The antibody Fv studied here covers the N-terminal helix of basic phospholipase A2 10, the largely hydrophobic loop that follows it, and a neighbouring cleft.

Target sequence: SLLQFNKMIKFETRKSGVPFYAAYGCYCGWGGRRPKDPTDRCCFVHDCCYGKLTKCNTKWDIYSYSLKSGYITCGKGTWCKEQICECDRVAAECLRRSLNTYKNEYMFYPDSRCRGPPEYTC

Starting Fv: VH: QVQLVQSGAEVKKPGASVKVSCKASGYTFTDHHINWMRQAPGQGLEWMGWILPQDGMTTYADKFQGRVTFTLDTSISTAYMELSRLRSDDTAVYYCARGVGGFGPIAAYWGQGTLVTVSS VL: DVVMTQSPLSLPVTLGQPASISCRSSQSLLLKNFGNQLHWYLQKPGQSPQLLIYLVSVRASGVPDRFSGSGSGTDFTLKISRVEAEDVGVYYCMQSVTGLGTFGQGTKLEIK

A model of the two together, with the target as the first chain:
């Protein structure tokens, strides 16, 4: 669920999903054209991951997971639960690896700078 | 148990400054935002901004930009709000609150409030 | 700036009857993978505010299930299925979509 994803982001990055990632760049927000930087690319890939799960409730389905020192583990469940958890885990870890280029100026990035058709496909 | 304990009531003259403290306990202080709000007598709630104790990053509502400063003393798990150039319409109860995990601006755990009275 | 408008501002209710409070925003509160940033608070007489519901429908810890929230985008509703004496106070909606909070004007719920 959204709540679990936010916990993973906080666990990996020490930044809360809101406000630090919810409107960051182009793809952490609404999408459009191309990702701005490595952090924005994590969001693009996460969007693609959820896009493959058209029969799943990616926002609210509650999956099994654990947080351990330094890593996230997805637990067993339905196919949707396991896939959603995997999307979220990979994104949270990707955001951690991209912290060295995180820009505060992108945190509330204007939609107007992201207008136009996507230049990348999943 | 999460607890936020604020400093006591203050009476100030116009033009002065006030500094309200907010001591946190029951959680890892650097893990969560501290939000600041105020409420004038008989009025609604007004959000002032937040500080993230991990790195000291602050955000201030436009109305308070230039007059308010949030600071920390992480060694005693305490956040501070200082409001300068006080005027009578700054009379209010000031609250600190900790965010919900992953959602910094959501005020989940509130201090008891600090009445600041600005009068000549 | 996001403007939050509550309706009604005063809500007299008979004990045991349902109550409903509306909140409208001047812009969508939806953040794609983070939900609608709409939260509800109750301030009981003489107390600090307390979080009731966040992200439209998630009840905060210890909040009875007679409280429920719904809505999306710009229109949101808090419902109390059966009002109890302890529910008296001022209810606020609050948005956090910009990372900056904005409260509605408040709705004073009273027992008539």
């Amino acid at each position: 669920s959204l709540l679990q994803f936010n916990k993973m982001i906080k666990f990996e990055t020490r930044k809360s999903g809101v406000p630090f990632y919810a409107a960051y760049g182009c793809y952490c927000g609404w999408g459009g054209r191309r990702p701005k930087d490595p952090t924005d690319r994590c969001c693009f890939v996460h969007d693609c991951c959820y896009g493959k799960l058209t029969k799943c409730n990616t926002k609210w389905d509650i999956y099994s997971y654990s947080l351990k020192s330094g890593y996230i583990t997805c637990g067993k469940g339905t196919w949707c639960k396991e896939q959603i958890c995997e999307c979220d885990r990979v994104a949270a870890e990707c955001l951690r690896r991209s912290l060295n280029t995180y820009k505060n100026e992108y945190m509330f990035y204007p939609d107007s700078r992201c207008r136009g058709p996507p230049e990348y496909t999943c | 148990q999460v607890q936020l304990v604020q400093s006591g009531a203050e009476v100030k003259k116009p033009g002065a400054s006030v500094k309200v403290s907010c001591k946190a306990s029951g959680y890892t202080f650097t893990d969560h935002h501290i939000n600041w709000m105020r409420q004038a007598p008989g009025q609604g709630l007004e959000w002032m901004g937040w500080i993230l104790p991990q790195d000291g990053m602050t955000t201030y509502a436009d109305k308070f930009q230039g007059r308010v400063t949030f600071t920390l003393d992480t060694s005693i798990s305490t956040a501070y709000m200082e409001l300068s150039r006080l005027r009578s319409d700054d009379t209010a109860v000031y609250y600190c609150a900790r965010g919900v995990g992953g959602f910094g601006p959501i005020a989940a755990y509130w201090g008891q409030g600090t009445l600041v009275t600005v009068s000549s | 700036d996001v403007v939050m408008t509550q309706s009604p501002l005063s809500l007299p209710v008979t004990l045991g009857q349902p109550a409903s409070i509306s909140c409208r925003s001047s812009q969508s509160l939806l953040l794609k993978n983070f939900g609608n940033q709409l939260h509800w608070y109750l301030q009981k007489p003489g107390q600090s505010p307390q979080l009731l519901i966040y992200l439209v429908s998630v009840r905060a810890s210890g909040v009875p299930d007679r409280f429920s929230g719904s809505g999306s985008g710009t229109d949101f509703t808090l419902k109390i299925s059966r009002v109890e004496a302890e529910d008296v106070g001022v209810y606020y909606c609050m948005q956090s979509v910009t990372g900056l909070g904005t409260f509605g004007q408040g709705t004073k719920l009273e027992i008539k």

All structures and shifts in binding are computed predictions, with no measurement to confirm them. Numbering runs sequentially along each chain. Binder residues are marked VH or VL, and unmarked residues belong to the target.

Problem: Is VL K32R with VL N33Y predicted to improve on the starting design?

Solution: No, it is a large step backward. Originally, in CDR-L1, VL Lys32 forms a salt bridge with Asp47 and VL Asn33 hydrogen-bonds to it. The bulkier pair may not fit, but the variant cannot be placed reliably.

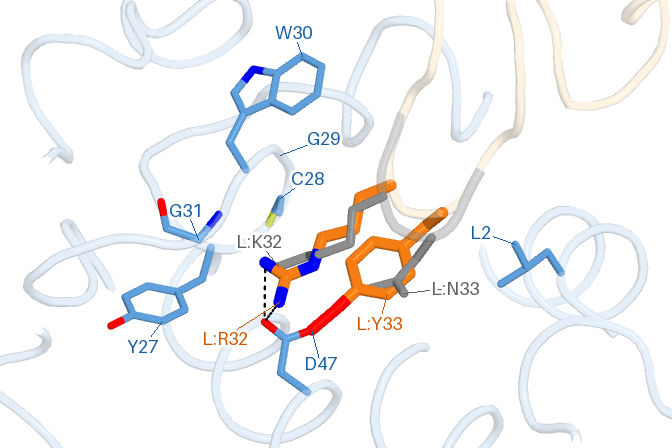
VL K32R and N33Y near Gly29, Trp30 and Asp47, with old side chains gray, new ones orange and target residues blue. These views use one predicted model apiece and draw its polar contacts as dashes; the discussion ignores those that don't recur across predictions.

Problem: Assess whether VH G102D with VL T98N damages predicted binding.

Solution: It doesn't; predicted binding improves, and both changes are kept. In CDR-H3, VH Gly102's backbone hydrogen bonds to Gly17 and Val18 give way to an aspartate resting against Lys7 and Lys10, plausibly a good charge match. VL position 98 only grazes Phe108 either way, though this step does not separate the changes.

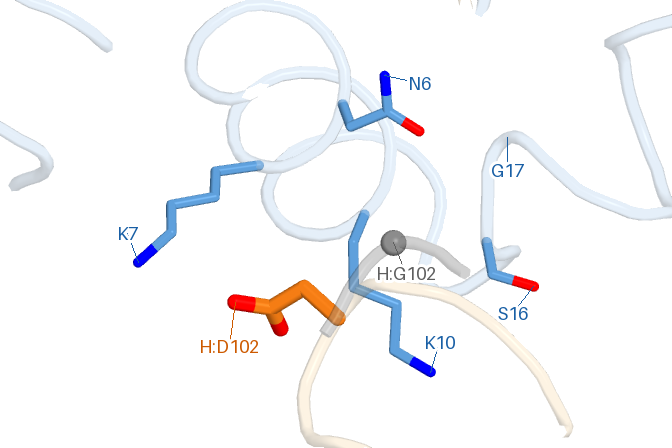
VH G102D near Lys7, Lys10 and Gly17.

Problem: Classify VH G101D with VL N33K as likely affinity-enhancing, affinity-reducing or neutral.

Solution: Neutral in the prediction, so neither is kept. VL Asn33 now makes only faint contacts, whereas the lysine reaches Cys28, Cys43, His46 and Asp47. VH position 101 has no steady partner before or after. The contacts do not explain the missing gain.

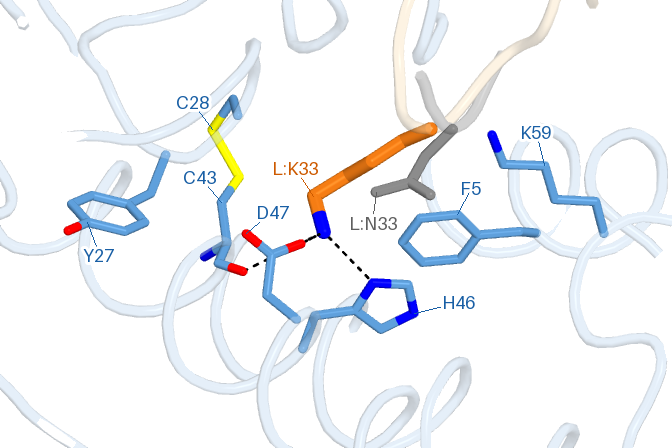
VL N33K near Cys28, Cys43, His46 and Asp47.

Problem: Are VH D31Y, F103K and P105T with VL F34R predicted to beat the best design so far?

Solution: No, they fall far behind, and no dependable binding arrangement emerges. The step removes VH Asp31's salt bridge to Arg14 and puts charges where VH Phe103 meets Leu3 and VL Phe34 meets Ile9 and Val18. Such hydrophobic surfaces probably accommodate charge poorly.

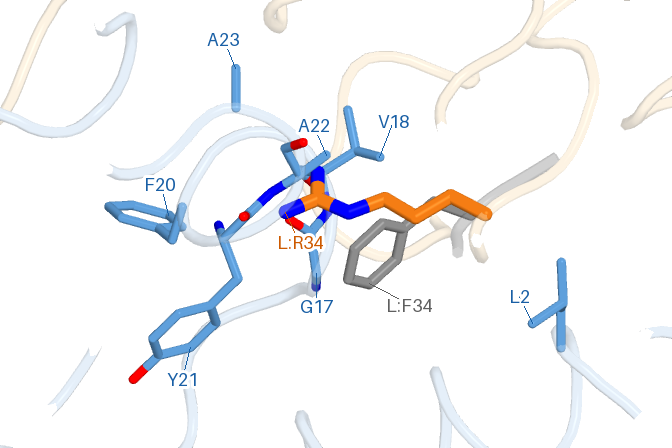
VL F34R, laid onto the earlier design's pose, near Val18, Tyr21 and Ala22.

Problem: Assess whether VL L31V with VL K32L harms modelled binding.

Solution: It does; modelled binding suffers greatly. The smaller VL Val31 keeps Ala22 but loses Val18. VL Leu32 cannot reproduce the lysine's salt bridge to Asp47 or its hydrogen bonds to the Tyr27 and Gly29 backbone, which is probably the greater loss.

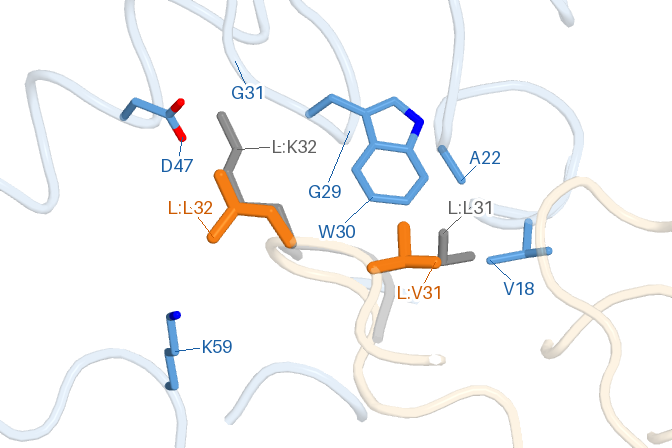
VL L31V and K32L near Val18, Ala22, Gly29 and Asp47.

Problem: Classify the expected effect of VH H33F with VL K32Y on affinity.

Solution: Strongly affinity-reducing, by prediction. In CDR-H1, VH Phe33 lies against Pro19 and Phe20, which the histidine only brushes. VL Tyr32 still touches Gly29 and Trp30, but has no positive charge to pair with Asp47.

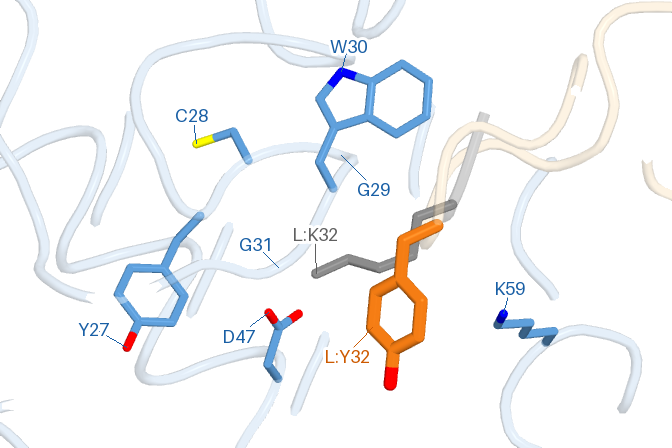
VL K32Y near Gly29, Trp30 and Asp47.

Problem: Would VL K32Y, G35R, Q37V and N98M together be a predicted improvement?

Solution: No, a major setback. The lysine that pairs with Asp47 is gone again, VL Gln37 beside Val18 is shortened, and a large arginine replaces VL Gly35 near Leu2. Without a trustworthy model of the complex, the blame cannot be divided.

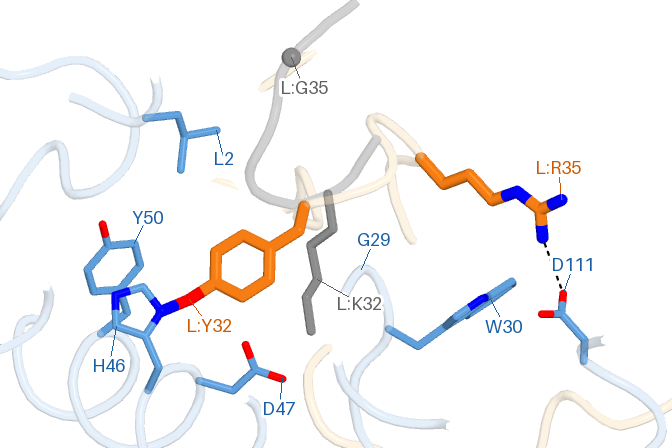
VL K32Y and G35R near Leu2, Trp30 and Asp47.

Problem: Assess whether VH H33F alone damages predicted binding.

Solution: It doesn't; predicted binding improves, and the change is kept. Phenylalanine turns a marginal contact into packing against Pro19, whose nonpolar ring suits an aromatic face. This also points to VL K32Y as the damaging change when the two are paired.

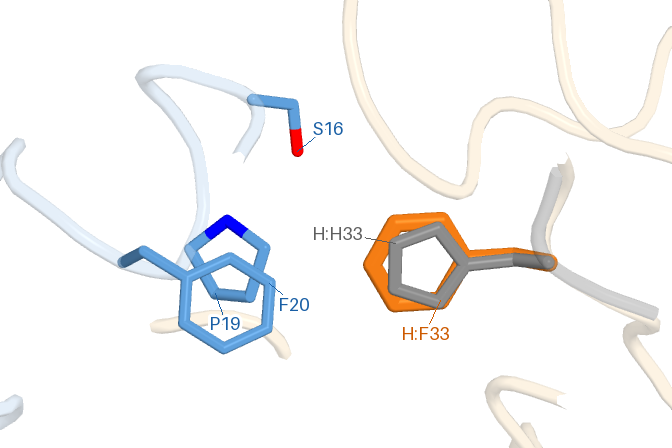
VH H33F near Ser16, Pro19 and Phe20.

Problem: Classify VL S57I as predicted to raise, lower or preserve affinity.

Solution: Predicted affinity is about the same, and the change is set aside. Neither side chain at this CDR-L2 position holds a lasting contact. A salt bridge appears elsewhere, between VH Asp102 and Lys7, without evident benefit.

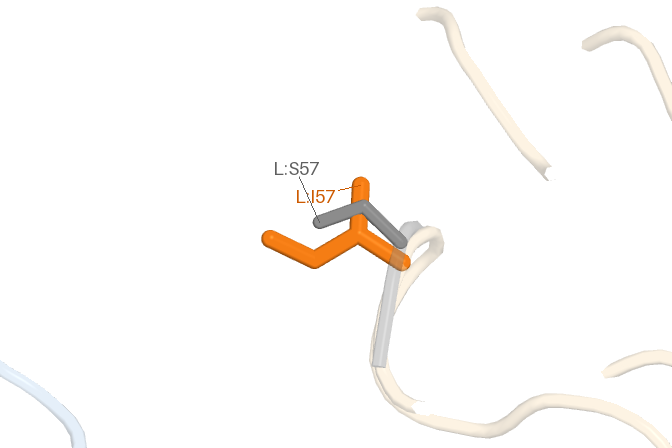
VL S57I, with no target residue close enough to draw.

Problem: Is VL Q37L expected to improve on the best design so far?

Solution: No, it is a step backward. In CDR-L1, leucine packs against Val18 more than glutamine does, but VL Lys32 loses its hydrogen bond to Tyr27, and VH Phe103 leaves Lys7. These shifts may outweigh the added packing.

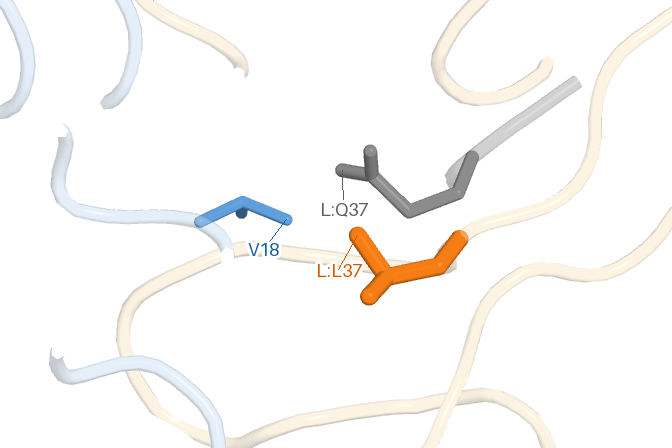
VL Q37L beside Val18.

Problem: Assess whether VL L100R weakens computed binding.

Solution: It doesn't; computed binding is stable, and the change is not adopted. Neither leucine nor arginine at this CDR-L3 position engages the target steadily, which probably explains the tolerance.

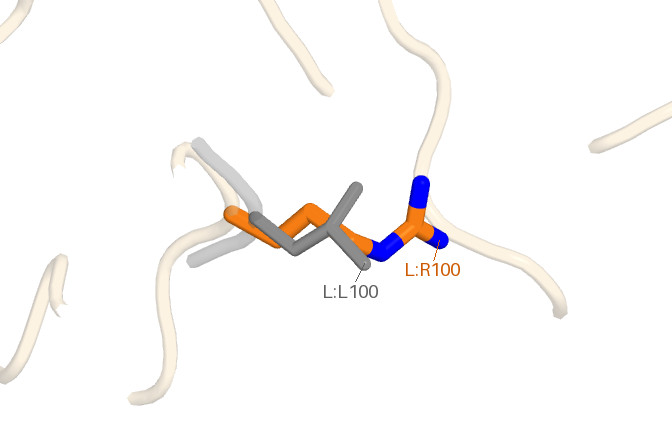
VL L100R, with no target residue near enough to show.

Problem: Classify VH F33A by its predicted effect on affinity.

Solution: Sharply affinity-reducing, in the model. Alanine is too short to retain the Pro19 contact, and VH Asp102 and VH Phe103 both lose Lys7. The result supports a need for the ring's packing here.

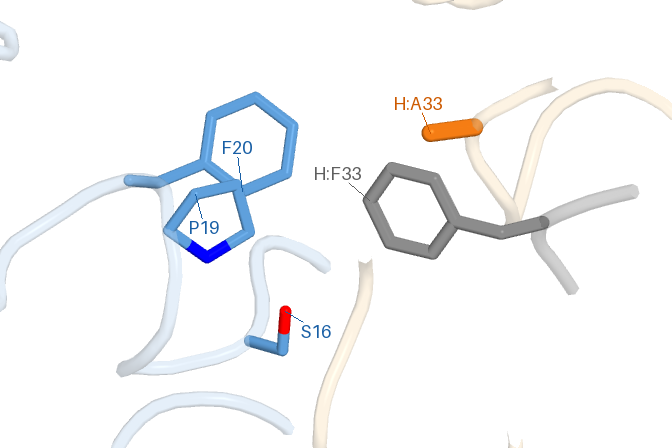
VH F33A near Ser16, Pro19 and Phe20.

Problem: Is VH M57I with VL Q37I predicted to outdo the best design so far?

Solution: No, it does worse. In CDR-H2, the long, flexible VH Met57 spans Phe20, Asn104 and Met107, while the branched isoleucine reaches only Phe20. VL position 37 stays marginal against Val18, so lost reach is a plausible, though unisolated, cause.

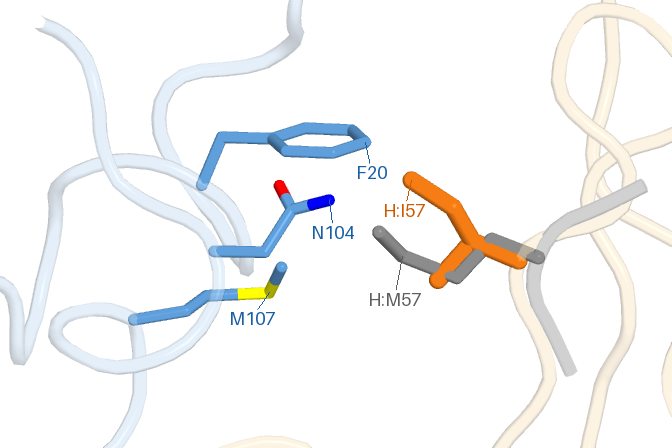
VH M57I near Phe20, Asn104 and Met107.

Problem: Assess whether VH F33W with VL K32M, N33W and F34I damages modelled binding.

Solution: It does; modelled binding suffers badly, and the variant's placement is uncertain. Three consecutive CDR-L1 residues change, removing the charge facing Asp47, adding bulk near Phe5 and taking away the ring beside Ile9. Any of these, or the larger ring at Pro19, could contribute.

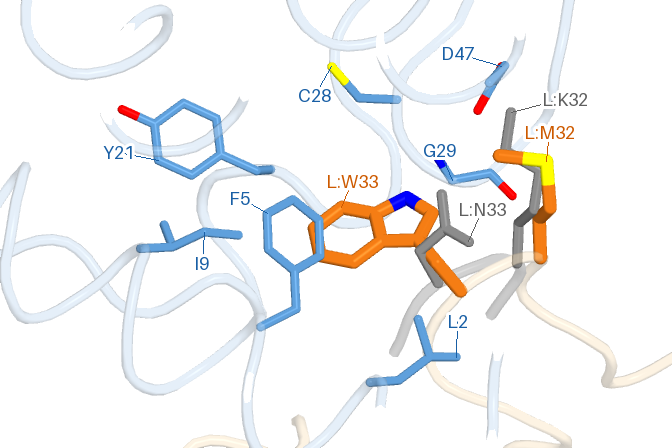
VL K32M and N33W near Phe5, Gly29 and Asp47.

Problem: Classify VH D102G with VL N33K as likely affinity-enhancing, affinity-reducing or neutral.

Solution: Affinity-reducing, by a wide predicted margin. VL Lys33 trades the asparagine's Phe5 contact for bonds to Cys43, His46 and Asp47, but VH Gly102 gives up Lys7 and Lys10. Since VL N33K appears earlier in a neutral pair, losing the aspartate is the likelier cause.

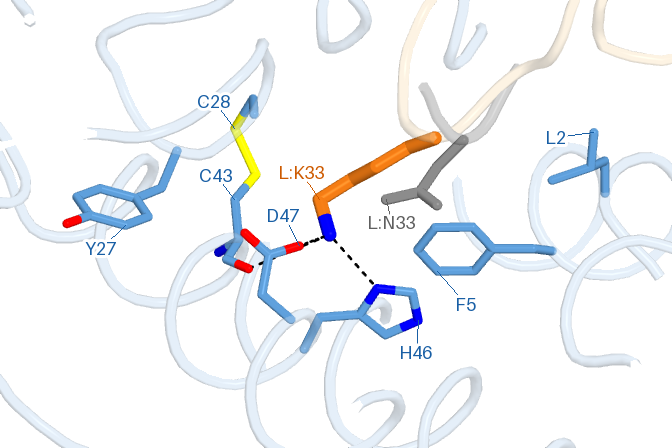
VL N33K near Phe5, Cys43, His46 and Asp47.

Problem: Are VH G99E and G101E with VL N33K and S57I predicted to improve on the best design so far?

Solution: Yes, an improvement, and all four are kept. VL Lys33 hydrogen-bonds to His46 and the Cys43 backbone and forms a salt bridge with Asp47. VL Ile57 meets Trp60, which the serine does not. The CDR-H3 glutamates make little direct contact but may complement the target's lysines at a distance. Neither VL change brings a gain in earlier steps, so the credit belongs to the combination.

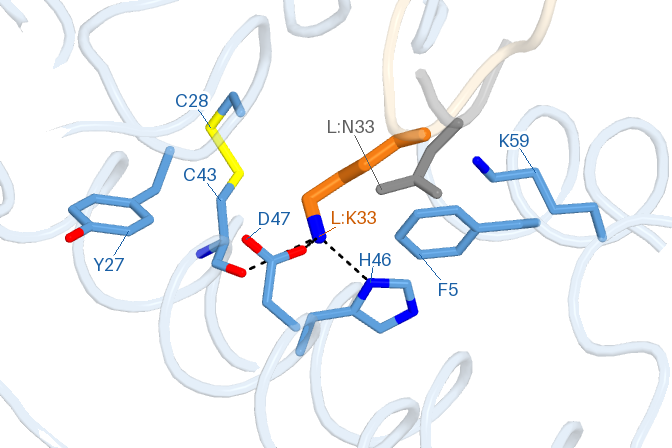
VL N33K among Cys28, Cys43, His46 and Asp47.

This design is the best overall, predicted to bind far better than the start. It carries VH H33F, G99E, G101E and G102D with VL N33K, S57I and T98N.

Final Fv: VH: QVQLVQSGAEVKKPGASVKVSCKASGYTFTDHFINWMRQAPGQGLEWMGWILPQDGMTTYADKFQGRVTFTLDTSISTAYMELSRLRSDDTAVYYCAREVEDFGPIAAYWGQGTLVTVSS VL: DVVMTQSPLSLPVTLGQPASISCRSSQSLLLKKFGNQLHWYLQKPGQSPQLLIYLVIVRASGVPDRFSGSGSGTDFTLKISRVEAEDVGVYYCMQSVNGLGTFGQGTKLEIK

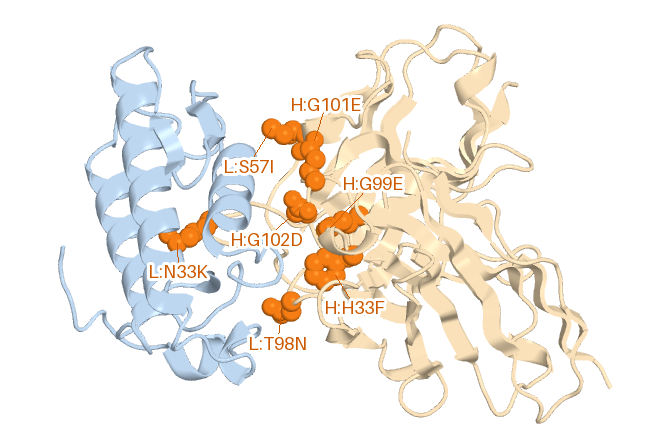
The final complex, with the target pale blue, the binder pale orange and side chains that differ from the start as orange spheres.

The predictions favor matching charge in two places. Asp47 calls for lysine at VL 32, joined in the best combination by lysine at VL 33, while the helix around Lys10 suits aspartate at VH 102. They also favor nonpolar packing: phenylalanine at VH 33 against Pro19 and, on less direct evidence, phenylalanines at VH 103 and VL 34 against the N-terminal helix and methionine at VH 57 across Phe20 and Met107.

Avoid replacing VL Lys32, since every variant lacking it is predicted to be far worse. Avoid also shrinking VH Phe33, putting charge in place of the interface phenylalanines, or making VL Gln37 aliphatic. Extra contacts alone do not ensure better predicted binding.